Supplementary note: sequential mutation of a two-helix minibinder against the UPF0235 protein HKL88_03175

The target was UPF0235 protein HKL88_03175 from Bacteroidia bacterium, possibly one domain of the full protein.

Target sequence: MLVIFVKVKPGASHNELHVESPNMLSVKIKAKPVDGQANRYLVDYLAEKLNISRSKITIQKGASSRMKRIALGMVQSEWDEILKKISA

Starting binder sequence, the first template: HNPADDYTIEELREIIRGLRARMADLERQVMAYAHMFLADPGERTPANMAEFYRLAALYFYADDLKEYYKRLLAELQQ

The two are predicted to dock like this:
């Protein structure tokens, strides 16, 4: 299981993802900052953008905060390939 | 014993405000490391990675405390 960090800005005008480093993403989402709805929207967006199953994405810490610790159900080599695709 | 009864509403608000300020500072430091790693991959040394993860852990510890005190505050406001 791989751990990454995601800084989230809810209530944005459009969804957007930036790679800040291999272990840190910044994400803007259109969902309002209502806890459960924003977190579900974030997971759905990450699954779509990273092209992985929602079941591979778990918010471990920071459910109510802008920065989140997220576990990805994958190995480093799989993550490295995803990073290449979204950075292209 | 209800731990919320050990505090006033104002005390809990002050504790939560302090934890939010600490989290904001820690977030700035974590992001500074992330940006440094992107700008110069050679800076991703074991020592710098350890410090990055240490700062992130402190952020989430402060967040856990903040959520605890928010629950106590909610109990007093009912």

Nothing here was measured: the structures are computed models, and each effect on binding is a computational call drawn from how a structure prediction model scored the interface.

The first candidate carried E27M, D64E and E67K. Per the model, binding after these mutations, relative to the template, moved sharply downward, and the template was kept. All three positions are acidic in the template. E27, on the first helix, formed salt bridges with target K7 and R66; D64, on the second helix, paired with target K61; and E67, near the end of that helix, only grazed target S64. The model found no confident placement for the variant, so its new contacts cannot be read. One plausible contributor is E67K, which put a positive charge on a binder facing a largely basic surface, but the three mutations were not separated.

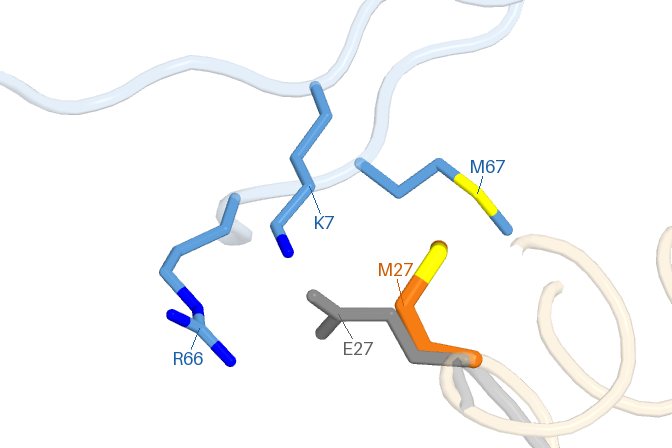
Close-up of E27M with target residues K7, R66 and M67, the variant laid onto the earlier design's pose; the old side chain is gray, the new one orange and the target blue. Throughout, dashed lines are the polar contacts of just the one model drawn; the discussion ignores those that don't recur across predictions.

The next candidate combined A34F and L38F, both on the first helix. It is this pair whose consequences for binding are reported here: predicted binding worsened by a large margin, and neither mutation was carried forward. A34 had rested against target M24, and L38 against target E20. F34 kept M24 and added target F5, whereas F38 had little contact with E20. Elsewhere, binder E27 no longer packed on K7, M31 lost E20, and Y59 exchanged its hydrogen bond to the backbone of M67 for one to S65. A likely reason is size: phenylalanine is far bulkier than alanine, and fitting it may have disturbed neighboring contacts.

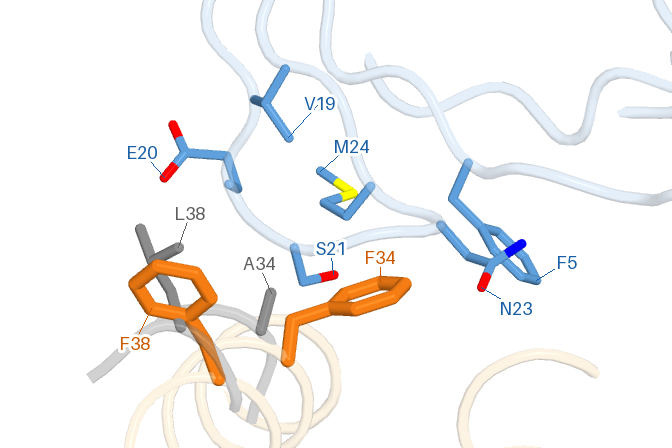
Close-up of A34F and L38F with target residues F5, V19, E20, S21, N23 and M24.

L38G and A56I were then introduced together, one on each helix. Should the binder carry both, its affinity for the target is predicted to rise; the two mutations therefore entered the template. G38 gave up the packing of L38 on target E20. I56 stayed against target F5, as A56 had, but with a larger hydrophobic side chain. Binder Y53 gained a hydrogen bond to target N23, while F52 lost its contact with F5. The fuller side chain at 56 may have suited the aromatic F5, although the contacts do not show which mutation was responsible.

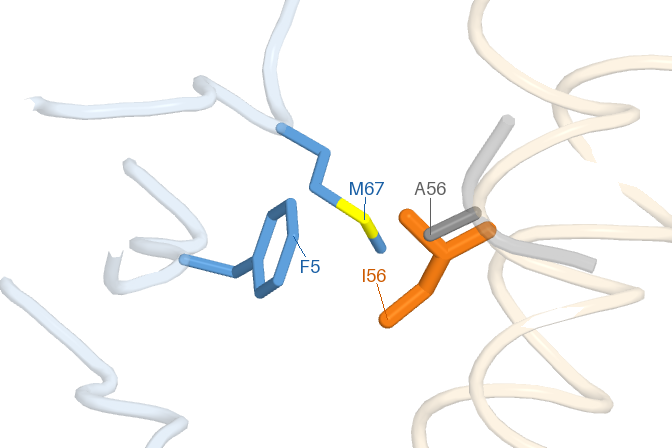
Close-up of A56I with target residues F5 and M67.

E27R, M31L and E67F made up the following candidate. Given these mutations, the variant was expected to fall far short of the template in binding the target, and the template stood. E27 had packed on target K7 and M67 and formed salt bridges with K7 and R66; R27 only skimmed R66 and M67. L31 kept K7 and E20 but lost M24, which M31 had also covered. E67 had held a hydrogen bond to target S64, and F67 made no steady contact. Charge offers a probable partial explanation, since arginine at 27 faces two basic target residues, K7 and R66.

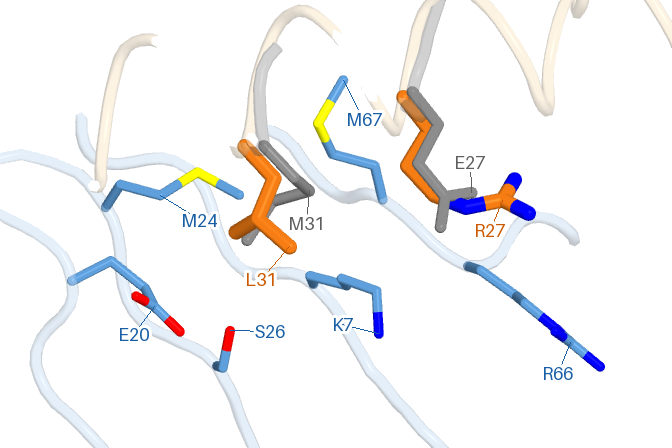
Close-up of M31L and E27R with target residues K7, E20, M24, S26, R66 and M67.

H35F, on the first helix, was paired with D63E, on the second. Per the model, binding after the two mutations moved downward relative to the template, which was retained. H35 had hydrogen-bonded to target E20; F35 hardly reached it, and a phenylalanine side chain cannot form that bond, which may account for part of the loss. At position 63 the contacts pointed the other way: E63 kept the hydrogen bond of D63 to target S65 and added packing on S65 and a hydrogen bond to its backbone. Those additional contacts did not bring a better prediction.

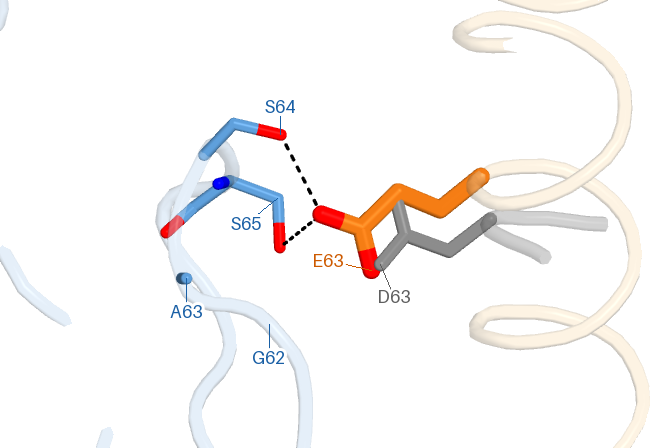
Close-up of D63E with target residues G62, A63, S64 and S65.

M31I, on the first helix, and R44Y, in the loop joining the helices, came next. It is this combination whose consequences for binding are reported here: binding was predicted to worsen, and both mutations were dropped. M31 had spanned target K7, E20 and M24, whereas I31 touched only K7. R44 had packed on target P22, and Y44 made only slight contact with N23. Binder V30 picked up M24. The shorter reach of isoleucine probably explains the contacts lost at 31, though the share due to R44Y is unknown.

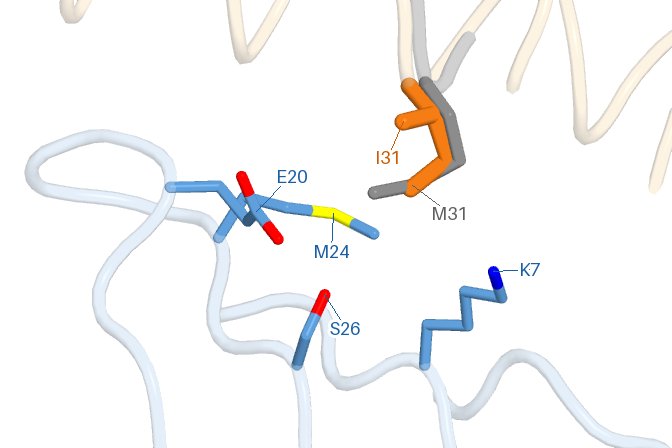
Close-up of M31I with target residues K7, E20, M24 and S26.

The candidate after that held three mutations on the second helix: I56M, Y59E and K66L. Should the binder carry them, its affinity for the target is predicted to fall steeply, and none was kept. M56 retained target F5 and added M67. Y59 had packed on target S65 and M67 and hydrogen-bonded to the backbone of M67; E59 still packed on M67 and bonded to S65, but lost the backbone bond. K66 had hydrogen-bonded to S65, while L66 came only marginally near S64. Leucine has no polar group to replace that bond, a likely part of the cost. Contacts from binder E27 to R66, R44 to P22 and Y53 to N23 also disappeared.

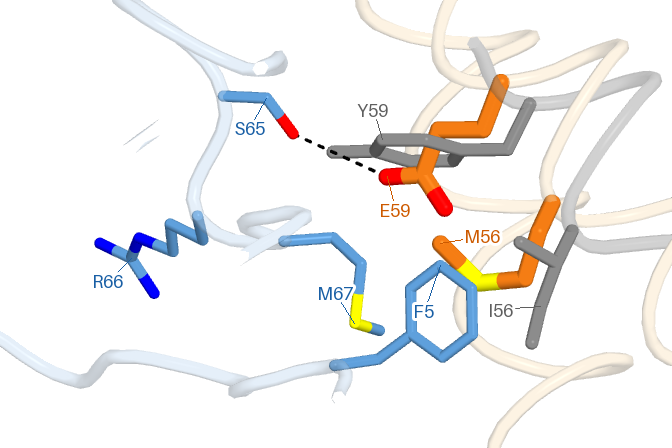
Close-up of Y59E and I56M with target residues F5, S65, R66 and M67.

G38S, M49E and I56A were tested together. Given these mutations, the variant was expected to roughly equal the template in binding the target, so the template was left unchanged. S38, like G38, came only lightly near target E20. Position 49, at the start of the second helix, made no steady target contact with either methionine or glutamate. A56 still packed on target F5, and binder F52 regained F5 as well. Little changed at the interface, which is consistent with the flat result. Alanine at 56 was evidently tolerated in this combination, leaving open how much I56 itself contributed.

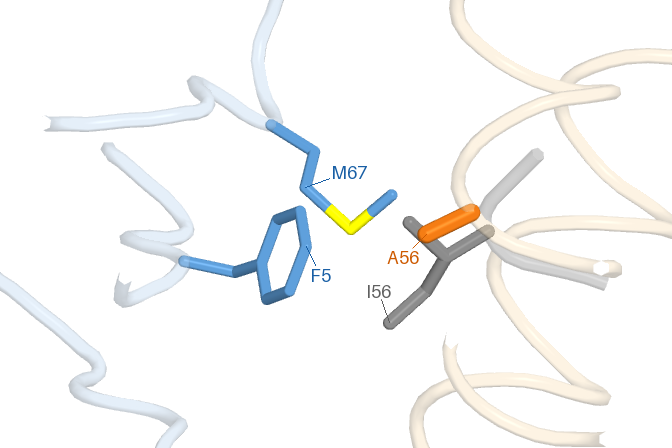
Close-up of I56A with target residues F5 and M67.

F60M and D63N, again on the second helix, formed the next candidate. Per the model, binding moved downward relative to the template, and neither mutation was adopted. F60 had packed on target F5, K61, G62, M67, K68 and R69. M60 kept K61, M67, K68 and R69 but lost F5 and G62. N63 shifted the hydrogen bond of D63 from S65 to S64 while packing on S65. Methionine is hydrophobic but lacks an aromatic ring, so it may fill this site less completely. Three contacts elsewhere were lost too, including the salt bridge from binder E27 to R66.

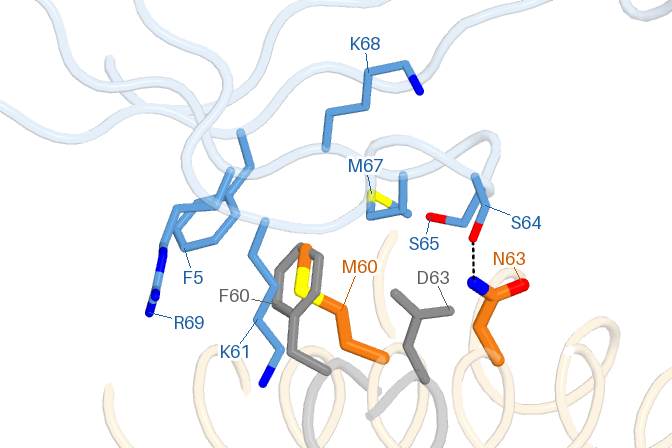
Close-up of F60M and D63N with target residues F5, K61, S64, S65, M67, K68 and R69.

F52Y, Y53F and K66R followed, with the first two exchanging a tyrosine and a phenylalanine between adjacent positions. It is this set whose consequences for binding are reported here: predicted binding improved, and all three mutations joined the template. F52 had packed on target M24; Y52 instead packed on N23 and hydrogen-bonded to it. F53 lost the bond of Y53 to N23 but kept its packing on F5. R66 replaced the hydrogen bond of K66 to S65 with bonds to S64 and to the S64 backbone. A reasonable reading is that the hydroxyl group of tyrosine found a polar partner from 52, while the purely hydrophobic ring stayed against F5. The separate contributions remain unresolved.

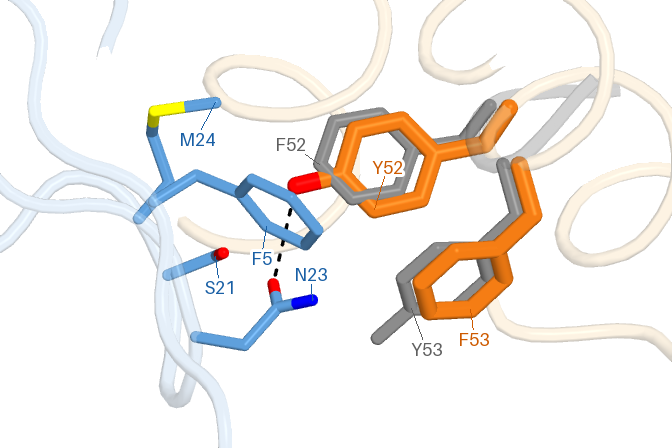
Close-up of F52Y and Y53F with target residues F5, S21, N23 and M24.

F60L and K70E were placed on the second helix. Should the binder carry both, its affinity for the target is predicted to fall by a large margin; the template was not altered. F60 packed on six target residues, F5, K61, G62, M67, K68 and R69, while K70 was only marginally close to S64. The model reached no confident arrangement for the variant, so no replacement contacts can be described. Leucine is smaller than phenylalanine and has no ring, which makes F60L a plausible contributor, but K70E cannot be excluded.

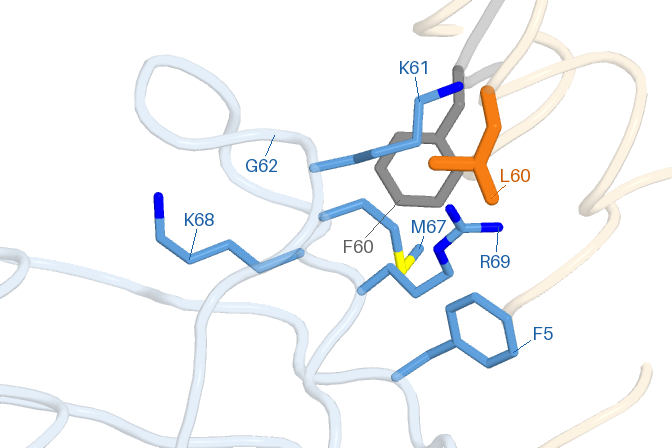
Close-up of F60L with target residues F5, K61, G62, M67, K68 and R69.

M31V and R66M were combined across the two helices. Given these mutations, the variant was expected to fall far short of the template in binding the target, and both were discarded. V31 kept target K7 but lost E20 and M24. M66 made no steady contact in place of the hydrogen bonds from R66 to S64 and its backbone. Binder D63 regained a bond to S65, while Y59 stopped packing there. Valine is much shorter than methionine, and methionine is a poor substitute for the hydrogen-bonding group of arginine; either loss could have weighed on the prediction.

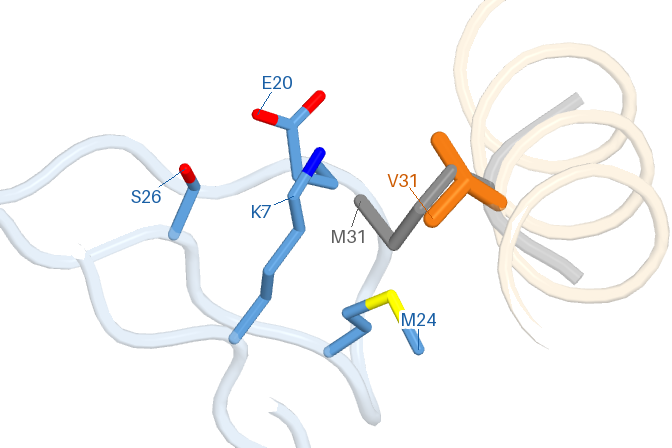
Close-up of M31V with target residues K7, E20, M24 and S26.

Y59K and F60N replaced two neighboring aromatic residues on the second helix. Per the model, binding moved far downward relative to the template, and the aromatic pair was retained. Y59 packed on target S65 and M67 and hydrogen-bonded to the backbone of M67, and F60 covered the stretch from F5 to R69 described above. No confident placement emerged for the variant. Exchanging two large rings for polar side chains probably removed much of the hydrophobic contact with F5 and M67, but the effects of the two mutations cannot be divided.

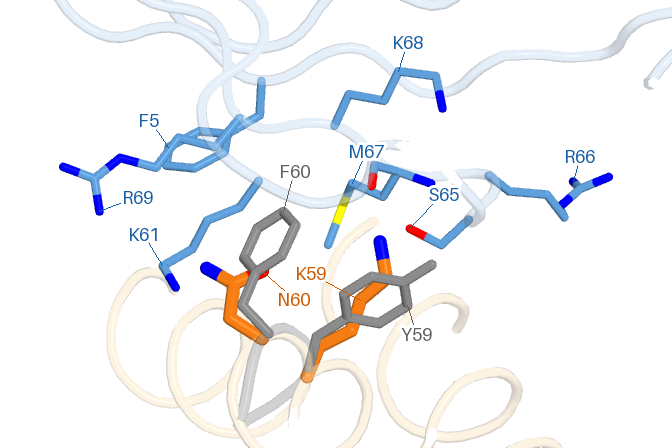
Close-up of F60N and Y59K with target residues F5, K61, S65, R66, M67, K68 and R69, the variant laid onto the earlier design's pose.

A34F was examined again, this time with R66K. It is this pair whose consequences for binding are reported here: predicted binding worsened greatly, and the template kept A34 and R66. In the template, A34 lay against target M24, and R66 hydrogen-bonded to S64 and its backbone. The variant again had no confident pose, so its contacts are unknown. Lysine at 66 had served in earlier templates, which makes the bulk of phenylalanine at 34 the more likely difficulty, though this remains an inference.

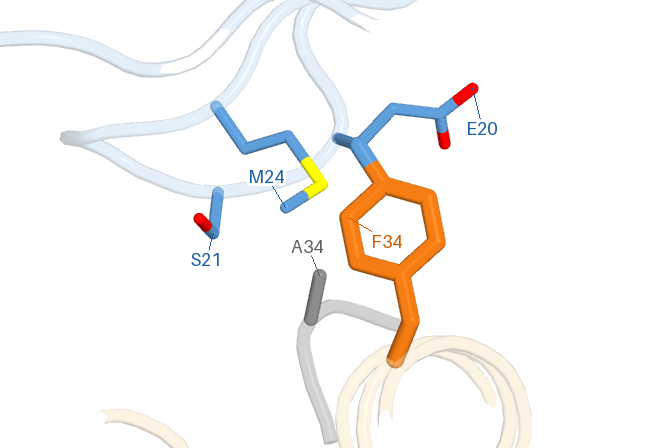
Close-up of A34F with target residues E20, S21 and M24.

M31L and E67K were the next mutations, one on each helix. Should the binder carry them, its affinity for the target is predicted to fall heavily, so neither was carried forward. L31 retained target K7 and M24 but lost E20. K67 was barely within reach of S64, where E67 had formed a hydrogen bond. Binder D63 and R66 both gained bonds to S65, without rescuing the prediction. The reversal of charge at 67, close to a basic part of the target, may have been unfavorable.

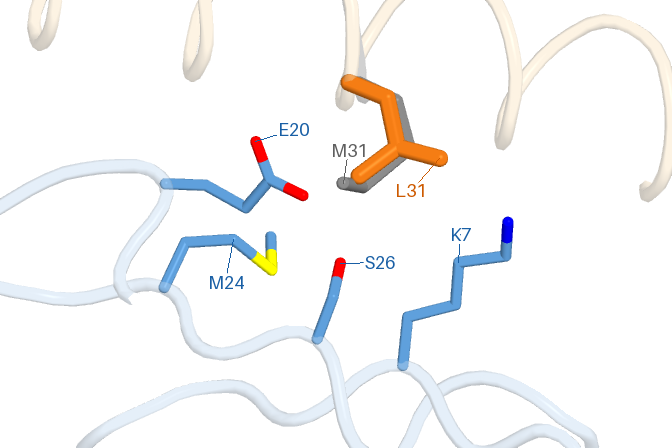
Close-up of M31L with target residues K7, E20, M24 and S26.

F53H and Y59Q again altered aromatic positions on the second helix. Given these mutations, the variant was expected to fall far short of the template in binding the target, which therefore stood. F53 had packed on target F5; H53 lost that contact and only brushed N23. Q59 still packed on M67 but lost S65 and the hydrogen bond to the M67 backbone. Binder V30 also lost M67, and F60 lost G62. Histidine is more polar than phenylalanine and probably a weaker match for F5, while glutamine lacks the ring of tyrosine.

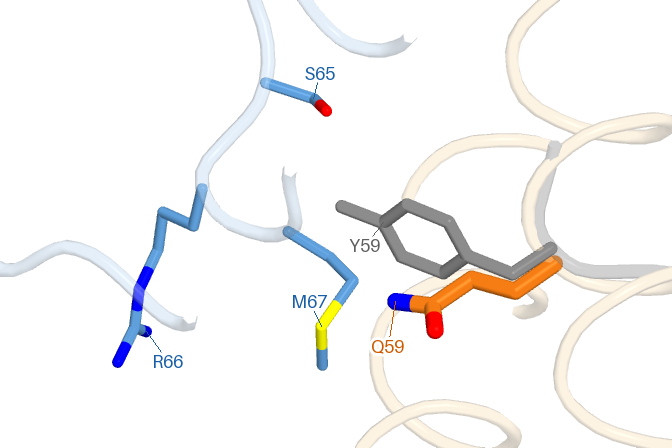
Close-up of Y59Q with target residues S65, R66 and M67.

E27L and H35R were introduced together on the first helix. Per the model, binding moved upward relative to the template, and both mutations were incorporated. E27 had packed on target K7 and R66 with salt bridges to each. L27 surrendered those bridges, packing instead on R66 and M67. R35 packed on target E20 and formed a salt bridge with it, where H35 had made only faint contact, although the arginine also lay near the like-charged K7. Binder I56 added M67, and Y59 gained hydrogen bonds to S65 and the R66 backbone. The opposite charges of R35 and E20 offer a likely partial reason.

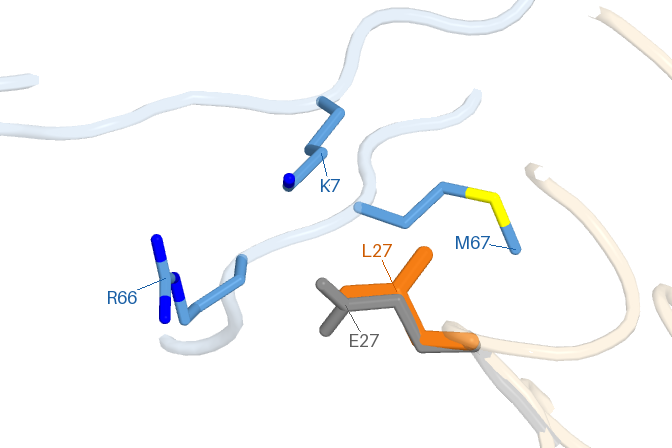
Close-up of E27L with target residues K7, R66 and M67.

A34E, F60L and E67D formed another three-mutation candidate. It is this set whose consequences for binding are reported here: binding was predicted to worsen by a large margin, and the template was unchanged. The binder adopted a different pose. In it, E34 packed on target F5 and R69 and formed a salt bridge with R69, D67 formed one with K9, and L60 packed only on R66 and M67, well short of the coverage of F60. The new salt bridges did not compensate. Because the whole arrangement moved, the contacts do not show which mutation was decisive.

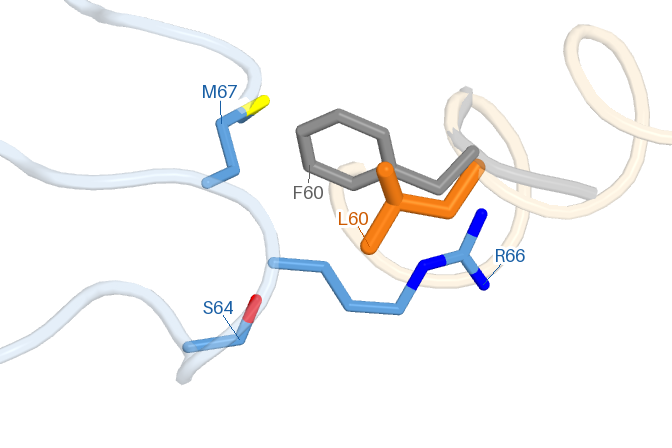
Close-up of F60L with target residues S64, R66 and M67, the old binder laid onto the new pose.

The best design overall was thus the template carrying E27L, H35R, L38G, F52Y, Y53F, A56I and K66R, predicted to bind far better than the starting binder.

Final binder sequence: HNPADDYTIEELREIIRGLRARMADLLRQVMAYARMFGADPGERTPANMAEYFRLIALYFYADDLREYYKRLLAELQQ

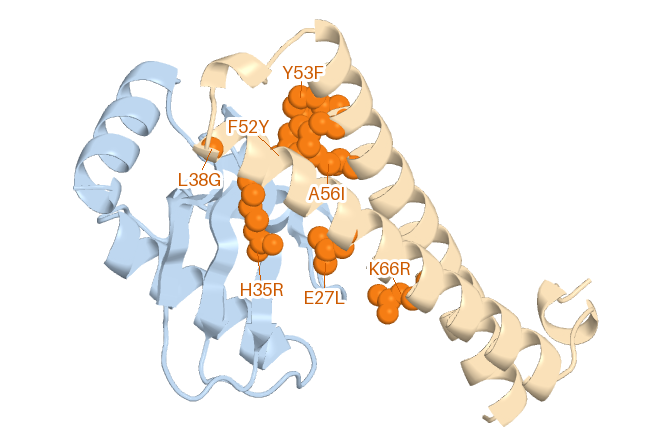
The whole final complex, with the target pale blue, the binder pale orange and the side chains that differ from the start shown as orange spheres.

Taken together, the predictions favor a binder that sets an aromatic and hydrophobic face of its second helix against target F5 and M67. F60 appears central: methionine, leucine and asparagine there all accompanied losses. Y59 likewise appeared only in worse candidates when changed to glutamate, lysine or glutamine, which favors a ring that can also hydrogen-bond. Position 53 calls for a hydrophobic aromatic against F5, and 52 for a tyrosine that can reach N23. Isoleucine suits 56, although alanine was tolerated in one combination.

On the first helix, the predictions favor a long, flexible methionine at 31, across K7, E20 and M24; leucine, isoleucine and valine all came with losses. Position 34 should stay small, and a large phenylalanine or charged glutamate is best avoided. Leucine at 27 and arginine at 35, the latter facing E20, improved the prediction as a pair, while arginine at 27 is best avoided beside K7 and R66. Position 38 needs no large side chain.

At the serine-rich loop, a hydrogen-bonding side chain is favored at 66, preferably arginine, and glutamate at 67, where lysine, phenylalanine and aspartate all appeared in much worse candidates. Most mutations were tested in company, so these preferences are best held as working expectations rather than settled effects of single residues.